The starting design is a 92-residue minibinder for a DUF4907 domain-containing protein from Hymenobacter.

Target sequence: MKKLLFLGACLVALTSQPVMAQTGGPDVIVMSVRMGGLGKTRVVLAYSGGKTEEKMIKNASNSDKAQDEAAAAYQEIIAGLYQQGYSLKSTFVEFQGSVSTLVFVKGQ

Starting design: DFASYLFPDPDQAKLFRLILEIARLKGEIAMLQELIEKYTRKRIFEGGKAGQKYDKPIARNKARVAALQSEVAALLAEGFKLFFSLVAKANQ

The two are predicted to dock like this:
């Protein structure tokens, strides 16, 4: 009887959803955008665990076309993060506006 | 085997093996879901045509997760059926 009750408790525990990523607290992604002096802007996404990805785009100030392209790139990245359940939590600016940081959080 | 050692009753040992298999499958589901999230972030960040290379791996892993979730549901149903059968037998 006691061993059978143990097995029943195990089955009930297994009906729960996995909580692997959620047990470590809120998942955070940071987007860092730095306008450089050579007409290029560096866009970085930093993930949990210290991994980063980067890409270079033209400075939005170079032309109307460059501004359009930058807005489209940011919109695509931000919309995709929202699709995955992230939401914008905070923004801040450093170095007289040359670096913008956006903080996204999943699960509030 | 280890299940037969812990549970000499063959039906209890069978139930324990089901529990272990369910736990293993749930672990695989969790790993695949993490991989799907990784590929989806890469697809979004690369964007446009460059991101399309992640579409097939994302779809394949999502299909595998769905299949594993179905298997877990079936094994849970079998496990509870066996459990209640053993409870009824113990009350005789």
């Amino acid at each position: 009887m006691k061993k059978l009750l143990f097995l029943g408790a195990c089955l009930v525990a297994l009906t729960s959803q996995p909580v692997m990523a959620q047990t470590g607290g809120p998942d955070v992604i940071v987007m860092s955008v730095r306008m450089g002096g050579l007409g290029k802007t560096r866009v970085v996404l930093a993930y949990s665990g210290g991994k980063t990805e980067e890409k270079m785009i033209k400075n939005a100030s170079n032309s109307d076309k460059a501004q359009d392209e930058a807005a489209a790139a940011y919109q695509e990245i931000i919309a995709g993060l929202y699709q995955q359940g992230y939401s914008l939590k905070s923004t801040f600016v450093e170095f007289q506006g040359s670096v913008s940081t956006l903080v996204f959080v999943k699960g509030q | 085997d280890f299940a037969s050692y812990l549970f000499p009753d063959p039906d209890q040992a069978k139930l324990f093996r089901l529990i272990l298999e369910i736990a293993r499958l749930k672990g695989e589901i969790a790993m695949l879901q993490e991989l799907i999230e990784k590929y989806t972030r890469k697809r979004i960040f690369e964007g446009g045509k460059a991101g399309q290379k992640y579409d097939k791996p994302i779809a394949r892993n999502k299909a595998r997760v769905a299949a594993l979730q179905s298997e877990v549901a079936a094994l849970l149903a079998e496990g509870f059926k066996l459990f209640f059968s053993l409870v009824a037998k113990a009350n005789q």

The binder sits on two patches. Its L15, I19 and I22 in helix 2, and L76, F80, F83, L86 and V87 in helix 3, lie against the target's hydrophobic N-terminal helix, from L4 to T15. Farther along helix 2, binder residues 40 to 45 meet the target's strands around L45 and E53 and its helix running from E76 to Q84. All structures and outcomes here are computed, and none has been confirmed by experiment.

Mutations always refer to the binder. Each variant is built on, and compared with, the current lead, which at first is the starting design.

Q: Binder I44 rests on target E76, I77 and G80, while loop residue G48 grazes target E76. What does I44V/G48V do?

A: The modelled interaction stays about the same, so the lead stands. The shorter V44 only brushes target I77, L81 and Q84, and V48 hardly reaches E76. Binder E34 gains a salt bridge to target K51 as binder E37 loses one to target K106, possibly an even trade.

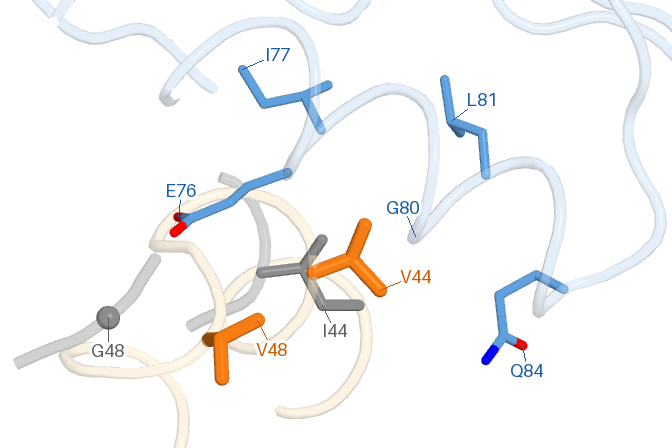
I44V/G48V near target E76, I77 and L81, with old side chains gray, new ones orange and target residues blue. Throughout, dashed lines are the polar contacts of just the one model drawn; the text goes by what most predictions agree on, which may be fewer bonds.

Q: Binder K26 hydrogen-bonds to the backbone of target L14 and S16 and touches P18; G48 has only its faint contact with target E76. How does K26F/G48Y fare?

A: There is no real predicted change, and neither mutation is kept. F26 swaps hydrogen bonds for packing against target L14, Q17, V19 and M20. Y48 makes backbone hydrogen bonding with target E76 and touches A79 and Q83. Two salt bridges disappear elsewhere, which may cancel these additions.

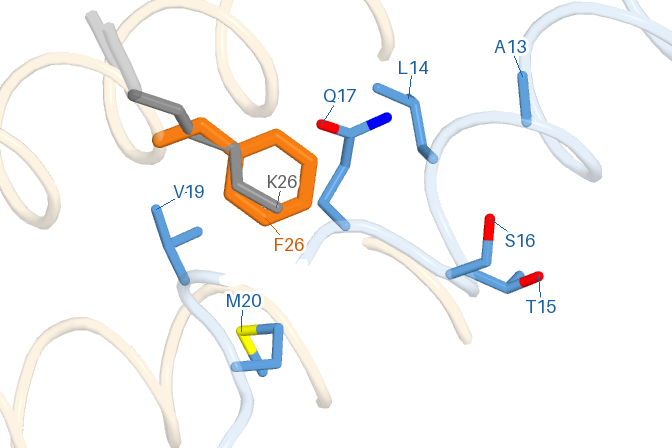
K26F beside target L14, S16, Q17, V19 and M20.

Q: Binder I22 contacts target L14, and I44 contacts target E76, I77 and G80. What follows from I22M/I44H?

A: Predicted binding holds level, leaving the lead unchanged. M22 still covers target L14, and H44 keeps E76 and G80 but lets go of I77. Flexible methionine seems an adequate hydrophobic substitute, and position 44 appears to tolerate a polar ring.

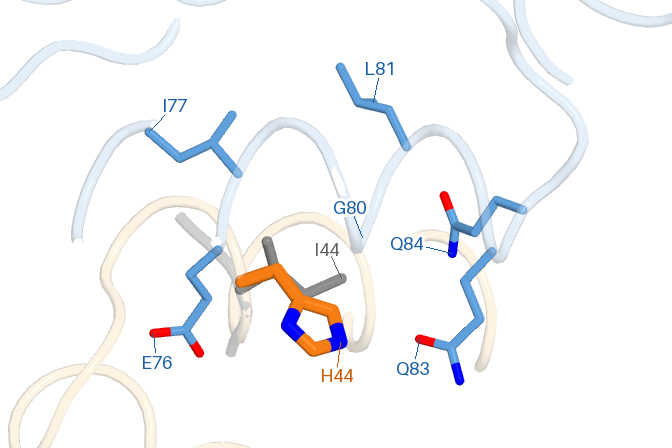
I44H with target E76, I77 and G80.

Q: Binder F16 leans on target L7, and I44 on target E76, I77 and G80. What about F16W/I44V?

A: This is neither a predicted gain nor a loss, and the starting design remains the lead. The larger W16 reaches target F6 as well as L7, while V44 retains only E76. Either these changes offset each other or neither matters much.

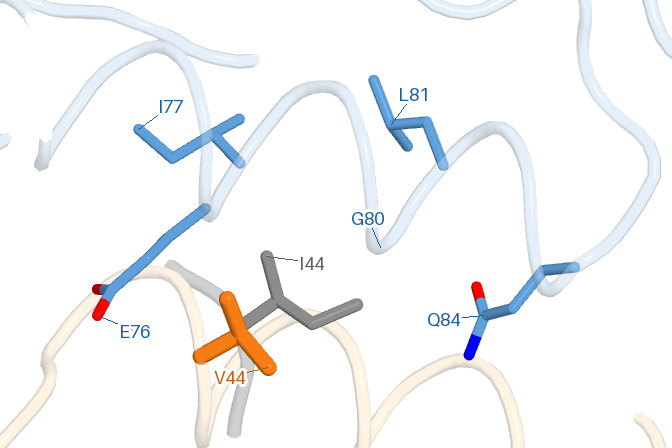
I44V next to target E76, I77 and G80.

Q: Binder F45 spans target V43, L45, E53, E54, K55 and I77, with a backbone hydrogen bond to K55; F16 touches target L7. What does F16L/F45M do?

A: The modelled interaction gets much stronger, and this variant becomes the current lead. L16 keeps target L7. M45 gives up target V43 and I77, adds V44 and preserves the rest. Binder R41 now lies along target K51 and E53, forming a salt bridge with E53. Replacing a rigid ring with a flexible chain may let helix 2 settle better against the strands, though the two mutations' shares cannot be separated here.

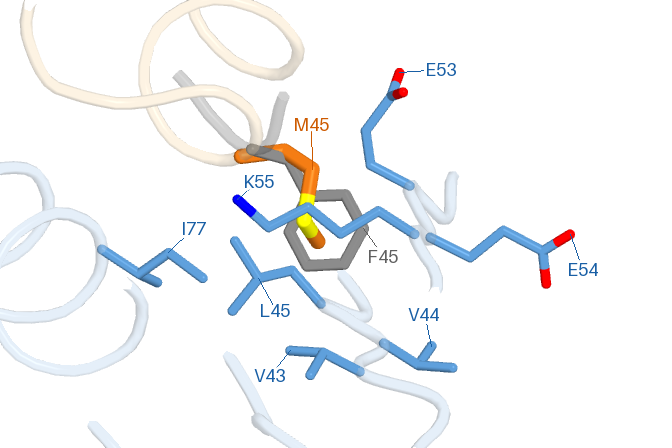
F45M among target V44, L45, E53, E54 and K55.

Q: Binder F7 sits against target K3 and L7, and F83 against target L4, G8 and L11. What is the effect of F7D/F83S?

A: It is predicted to weaken binding and is set aside. D7 scarcely meets target K3, S83 scarcely meets L11, and binder L6 loses its backbone hydrogen bond to K3. Small polar groups probably leave uncovered the hydrophobic surface that the two rings buried.

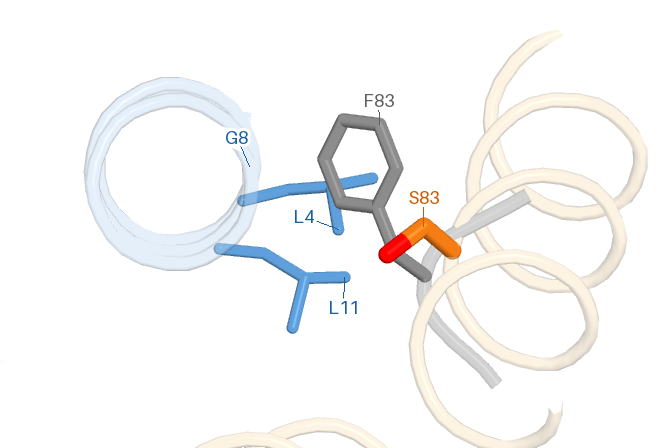
F83S facing target L4, G8 and L11.

Q: Binder Q12 touches target L7, and M45 lies across target V44, L45 and E53 to K55. How does Q12F/M45F compare?

A: The result is a large predicted loss, so the lead stays. F12 reaches target K3, L4 and L7, but binder L6's hydrogen bond to K3 goes. F45 resumes its original contacts, and binder R41 no longer rests on target K51 and E53. That fits the idea that a ring at 45 seats the helix less well, although F12 may also contribute.

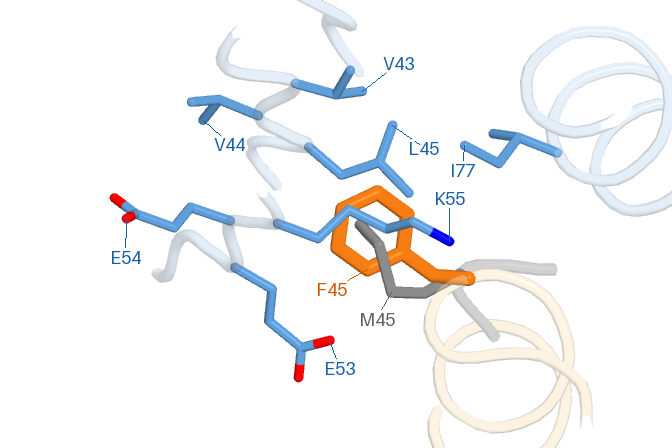
M45F against target V43, L45, E53, K55 and I77.

Q: Binder L15 covers target L7 and L11, and L76 covers target L14 and T15. What happens with L15P/L76I?

A: The modelled interaction gets far weaker, and the variant is dropped. P15 barely reaches target L7, and I76 holds only T15. Both lose hydrophobic contact, and proline, lacking a backbone NH, may also distort helix 2.

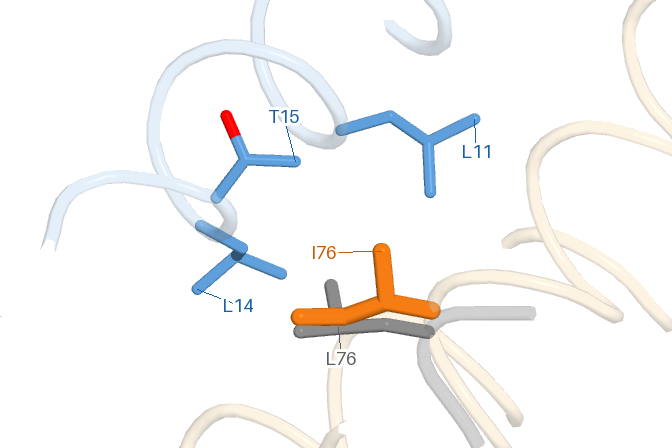
L76I near target L11, L14 and T15.

Q: Binder M45 contacts target V44, L45 and E53 to K55, and its backbone bonds to K55; F84 has no lasting target contact. What does M45I/F84N bring?

A: It brings a predicted gain and becomes the current lead. I45 packs against target L45, E53, E54 and K55, and the backbone hydrogen bond to K55 now comes from binder E46. N84 stays off the target. Compact, branched isoleucine may fit the strands better, but an indirect effect of N84 cannot be excluded.

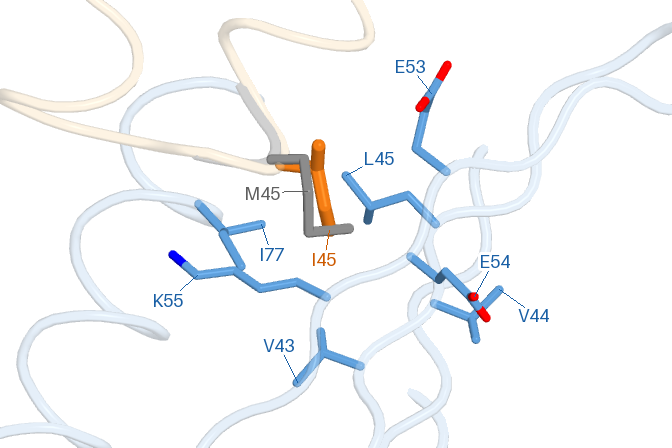
M45I beside target L45, E53, E54 and K55.

Q: Binder I19 nestles among target L7, C10, L11 and L14, and K42 forms a salt bridge with target E53. What comes of I19R/K42I?

A: The pair is predicted to weaken binding sharply and is not kept. The binder shifts on the target: R19 touches only A13, I42 hardly touches E53, and binder F7 leaves target K3 and L7. A charge in the middle of a hydrophobic patch is a likely cause, with the broken salt bridge perhaps adding to it.

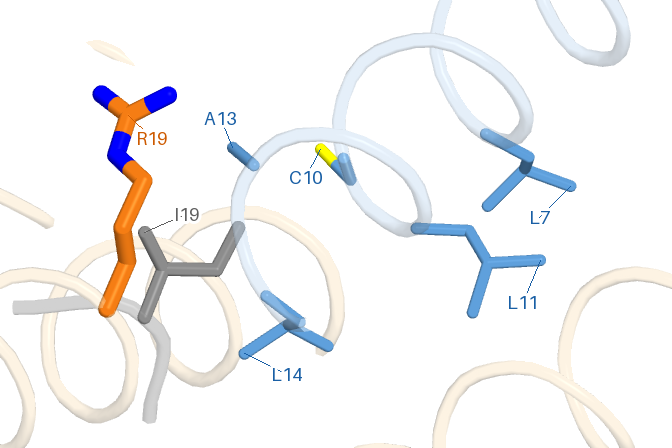
I19R with target L7, C10, L11, A13 and L14.

Q: Binder R41 runs along target Y47, K51 and E53, pairing with E53 but sitting near the like charge of K51. E46 bonds through its backbone to target K55. How does R41Y/E46L do?

A: The modelled interaction is essentially unchanged, and the lead holds. Y41 meets target I29, Y47 and L81 and hydrogen-bonds to Y86, perhaps making up for the salt bridge. L46 keeps the bond to target K55, which needs no particular side chain.

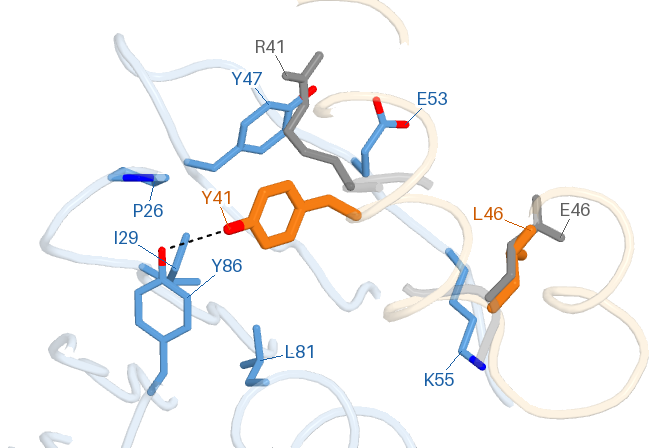
R41Y/E46L among target I29, Y47, E53, K55, L81 and Y86.

Q: Binder L16 touches target L7, and F83 covers target L4, G8 and L11. What does L16W/F83Y change?

A: Predicted binding hardly moves, so neither mutation is carried forward. W16 adds target F6, and Y83 keeps all three contacts. An aromatic ring seems well suited to lie over target G8, where the absent side chain leaves room.

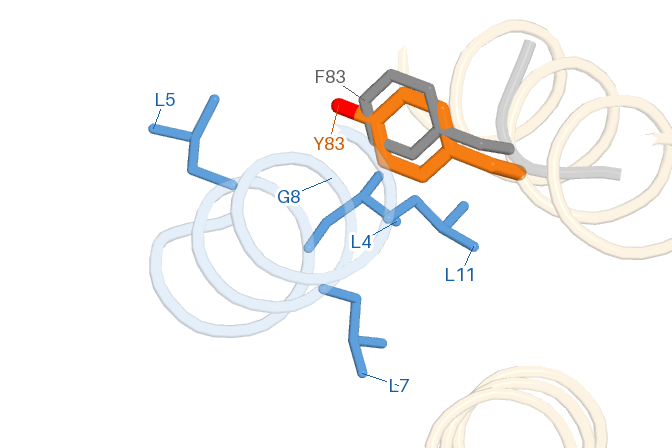
F83Y over target L4, G8 and L11.

Q: Binder L15 lies on target L7 and L11, while A90 just grazes target M1. What is the outcome of L15Q/A90S?

A: A predicted loss leaves the lead in place. Q15 keeps target L7 but loses L11, and S90 only skims M1 and L4. Glutamine suits a helix, so poorer hydrophobic cover is the likelier explanation. The proline variant lost target L11 too.

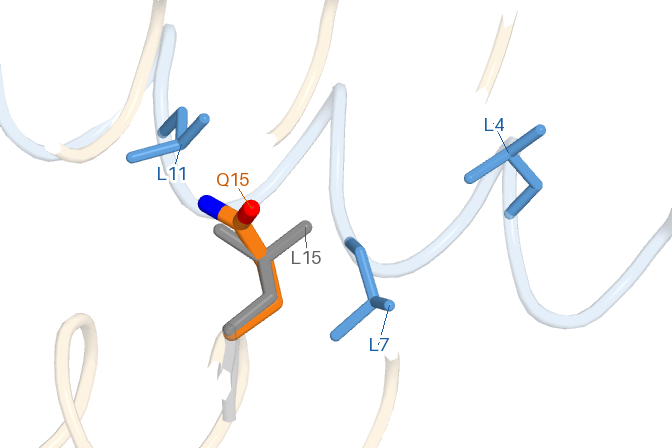
L15Q near target L4, L7 and L11.

Q: Binder R41 contacts target Y47, K51 and E53, and L86 contacts target L4. How does R41I/L86F turn out?

A: The modelled interaction gets weaker, and the variant is discarded. I41 touches target L45, Y47 and E53 with no salt bridge, and F86 still meets L4. Y41 also lacked that bridge without a net loss, but it made a hydrogen bond that isoleucine cannot. That difference may matter, or F86 may fit poorly.

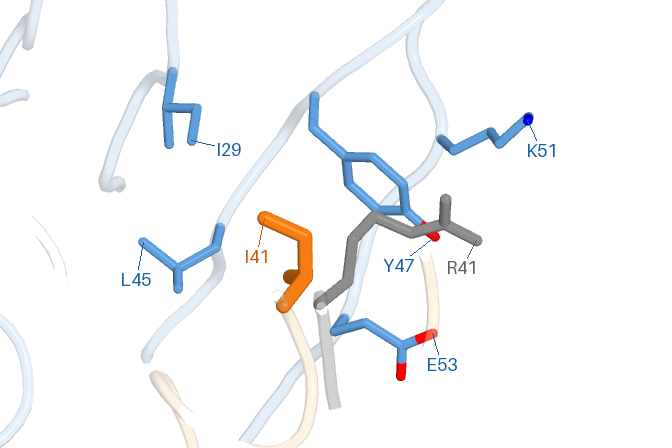
R41I beside target L45, Y47, K51 and E53.

Q: In the current lead, binder I44 sits against target L45, G80 and L81, and L16 against target L7. What does L16W/I44M do?

A: It is predicted to weaken binding greatly, so the lead remains. W16 again adds target F6. M44 reaches target I29, Y47, L81, Q84 and Y86, and binder T40 loses target Q84. Since two earlier variants tolerated W16, suspicion falls on M44, which may pull this end of helix 2 out of place. The contacts alone do not explain so large a loss.

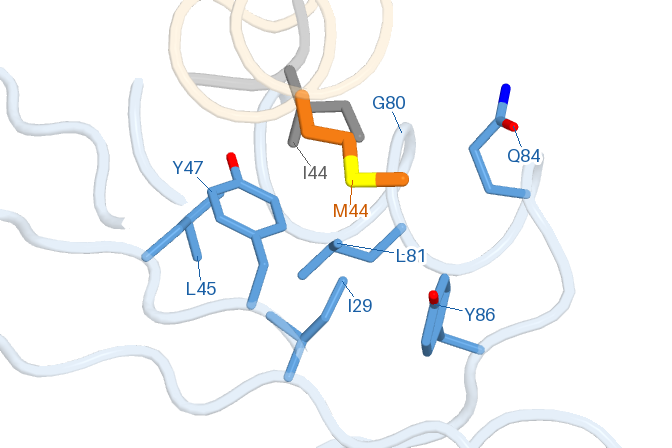
I44M among target I29, Y47, L81, Q84 and Y86.

Q: Binder L16 contacts target L7, and Q52 has no stable target contact. What about L16F/Q52E?

A: Predicted binding is about the same, and the lead is retained. F16 touches target L7 as leucine did, and E52 stays clear of the target. Restoring phenylalanine at little apparent cost suggests that the earlier gain from F16L/F45M came mainly from position 45.

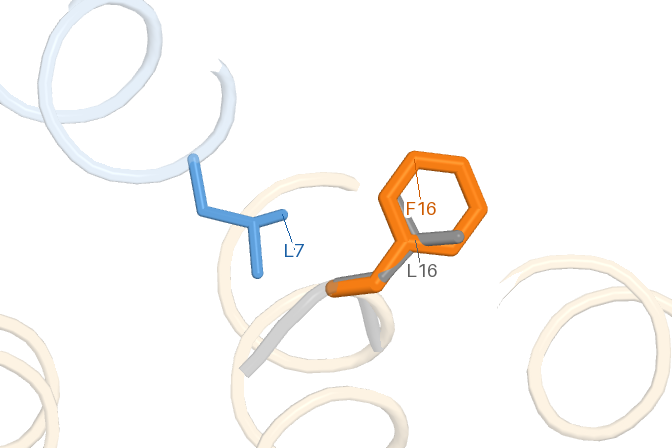
L16F next to target L7.

The best design overall is the M45I/F84N variant, which differs from the start by F16L/F45I/F84N. Its interface is predicted with confidence, and its modelled interaction is much stronger than the starting design's.

Final design: DFASYLFPDPDQAKLLRLILEIARLKGEIAMLQELIEKYTRKRIIEGGKAGQKYDKPIARNKARVAALQSEVAALLAEGFKLFNSLVAKANQ

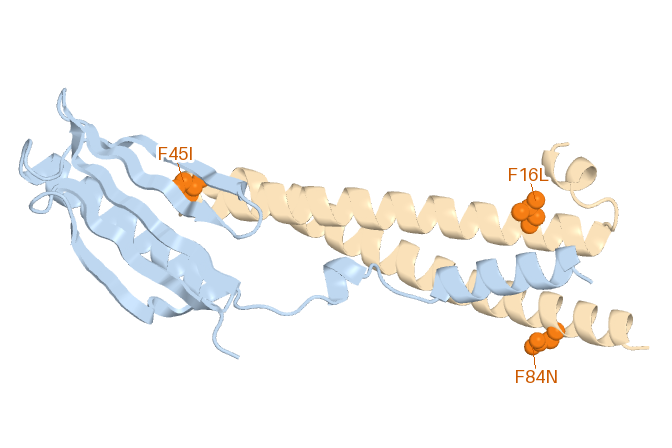
The whole final complex, with the target pale blue, the binder pale orange and side chains that differ from the start as orange spheres.

The predictions favor continuous hydrophobic cover of the target's N-terminal helix: binder L15 and I19 around target L7 and L11, L76 against target L14 and T15, F7 near target L7, and an aromatic ring at 83 over target G8. Binder position 16 accepts leucine, phenylalanine or tryptophan. On the target's strands, they favor a nonaromatic hydrophobic residue at binder 45, with isoleucine in the best design, and a backbone hydrogen bond to target K55. Nearby, they support arginine or tyrosine at binder 41, isoleucine at 44 and K42 paired with target E53.

Because mutations came in pairs, the cautions are inferences. The predictions argue against polar or charged replacements at binder 7, 15, 19 and 83 that give up hydrophobic cover, proline at 15, methionine at 44 and phenylalanine at 45. A larger side chain that merely touches more of this target is no assurance of a predicted gain.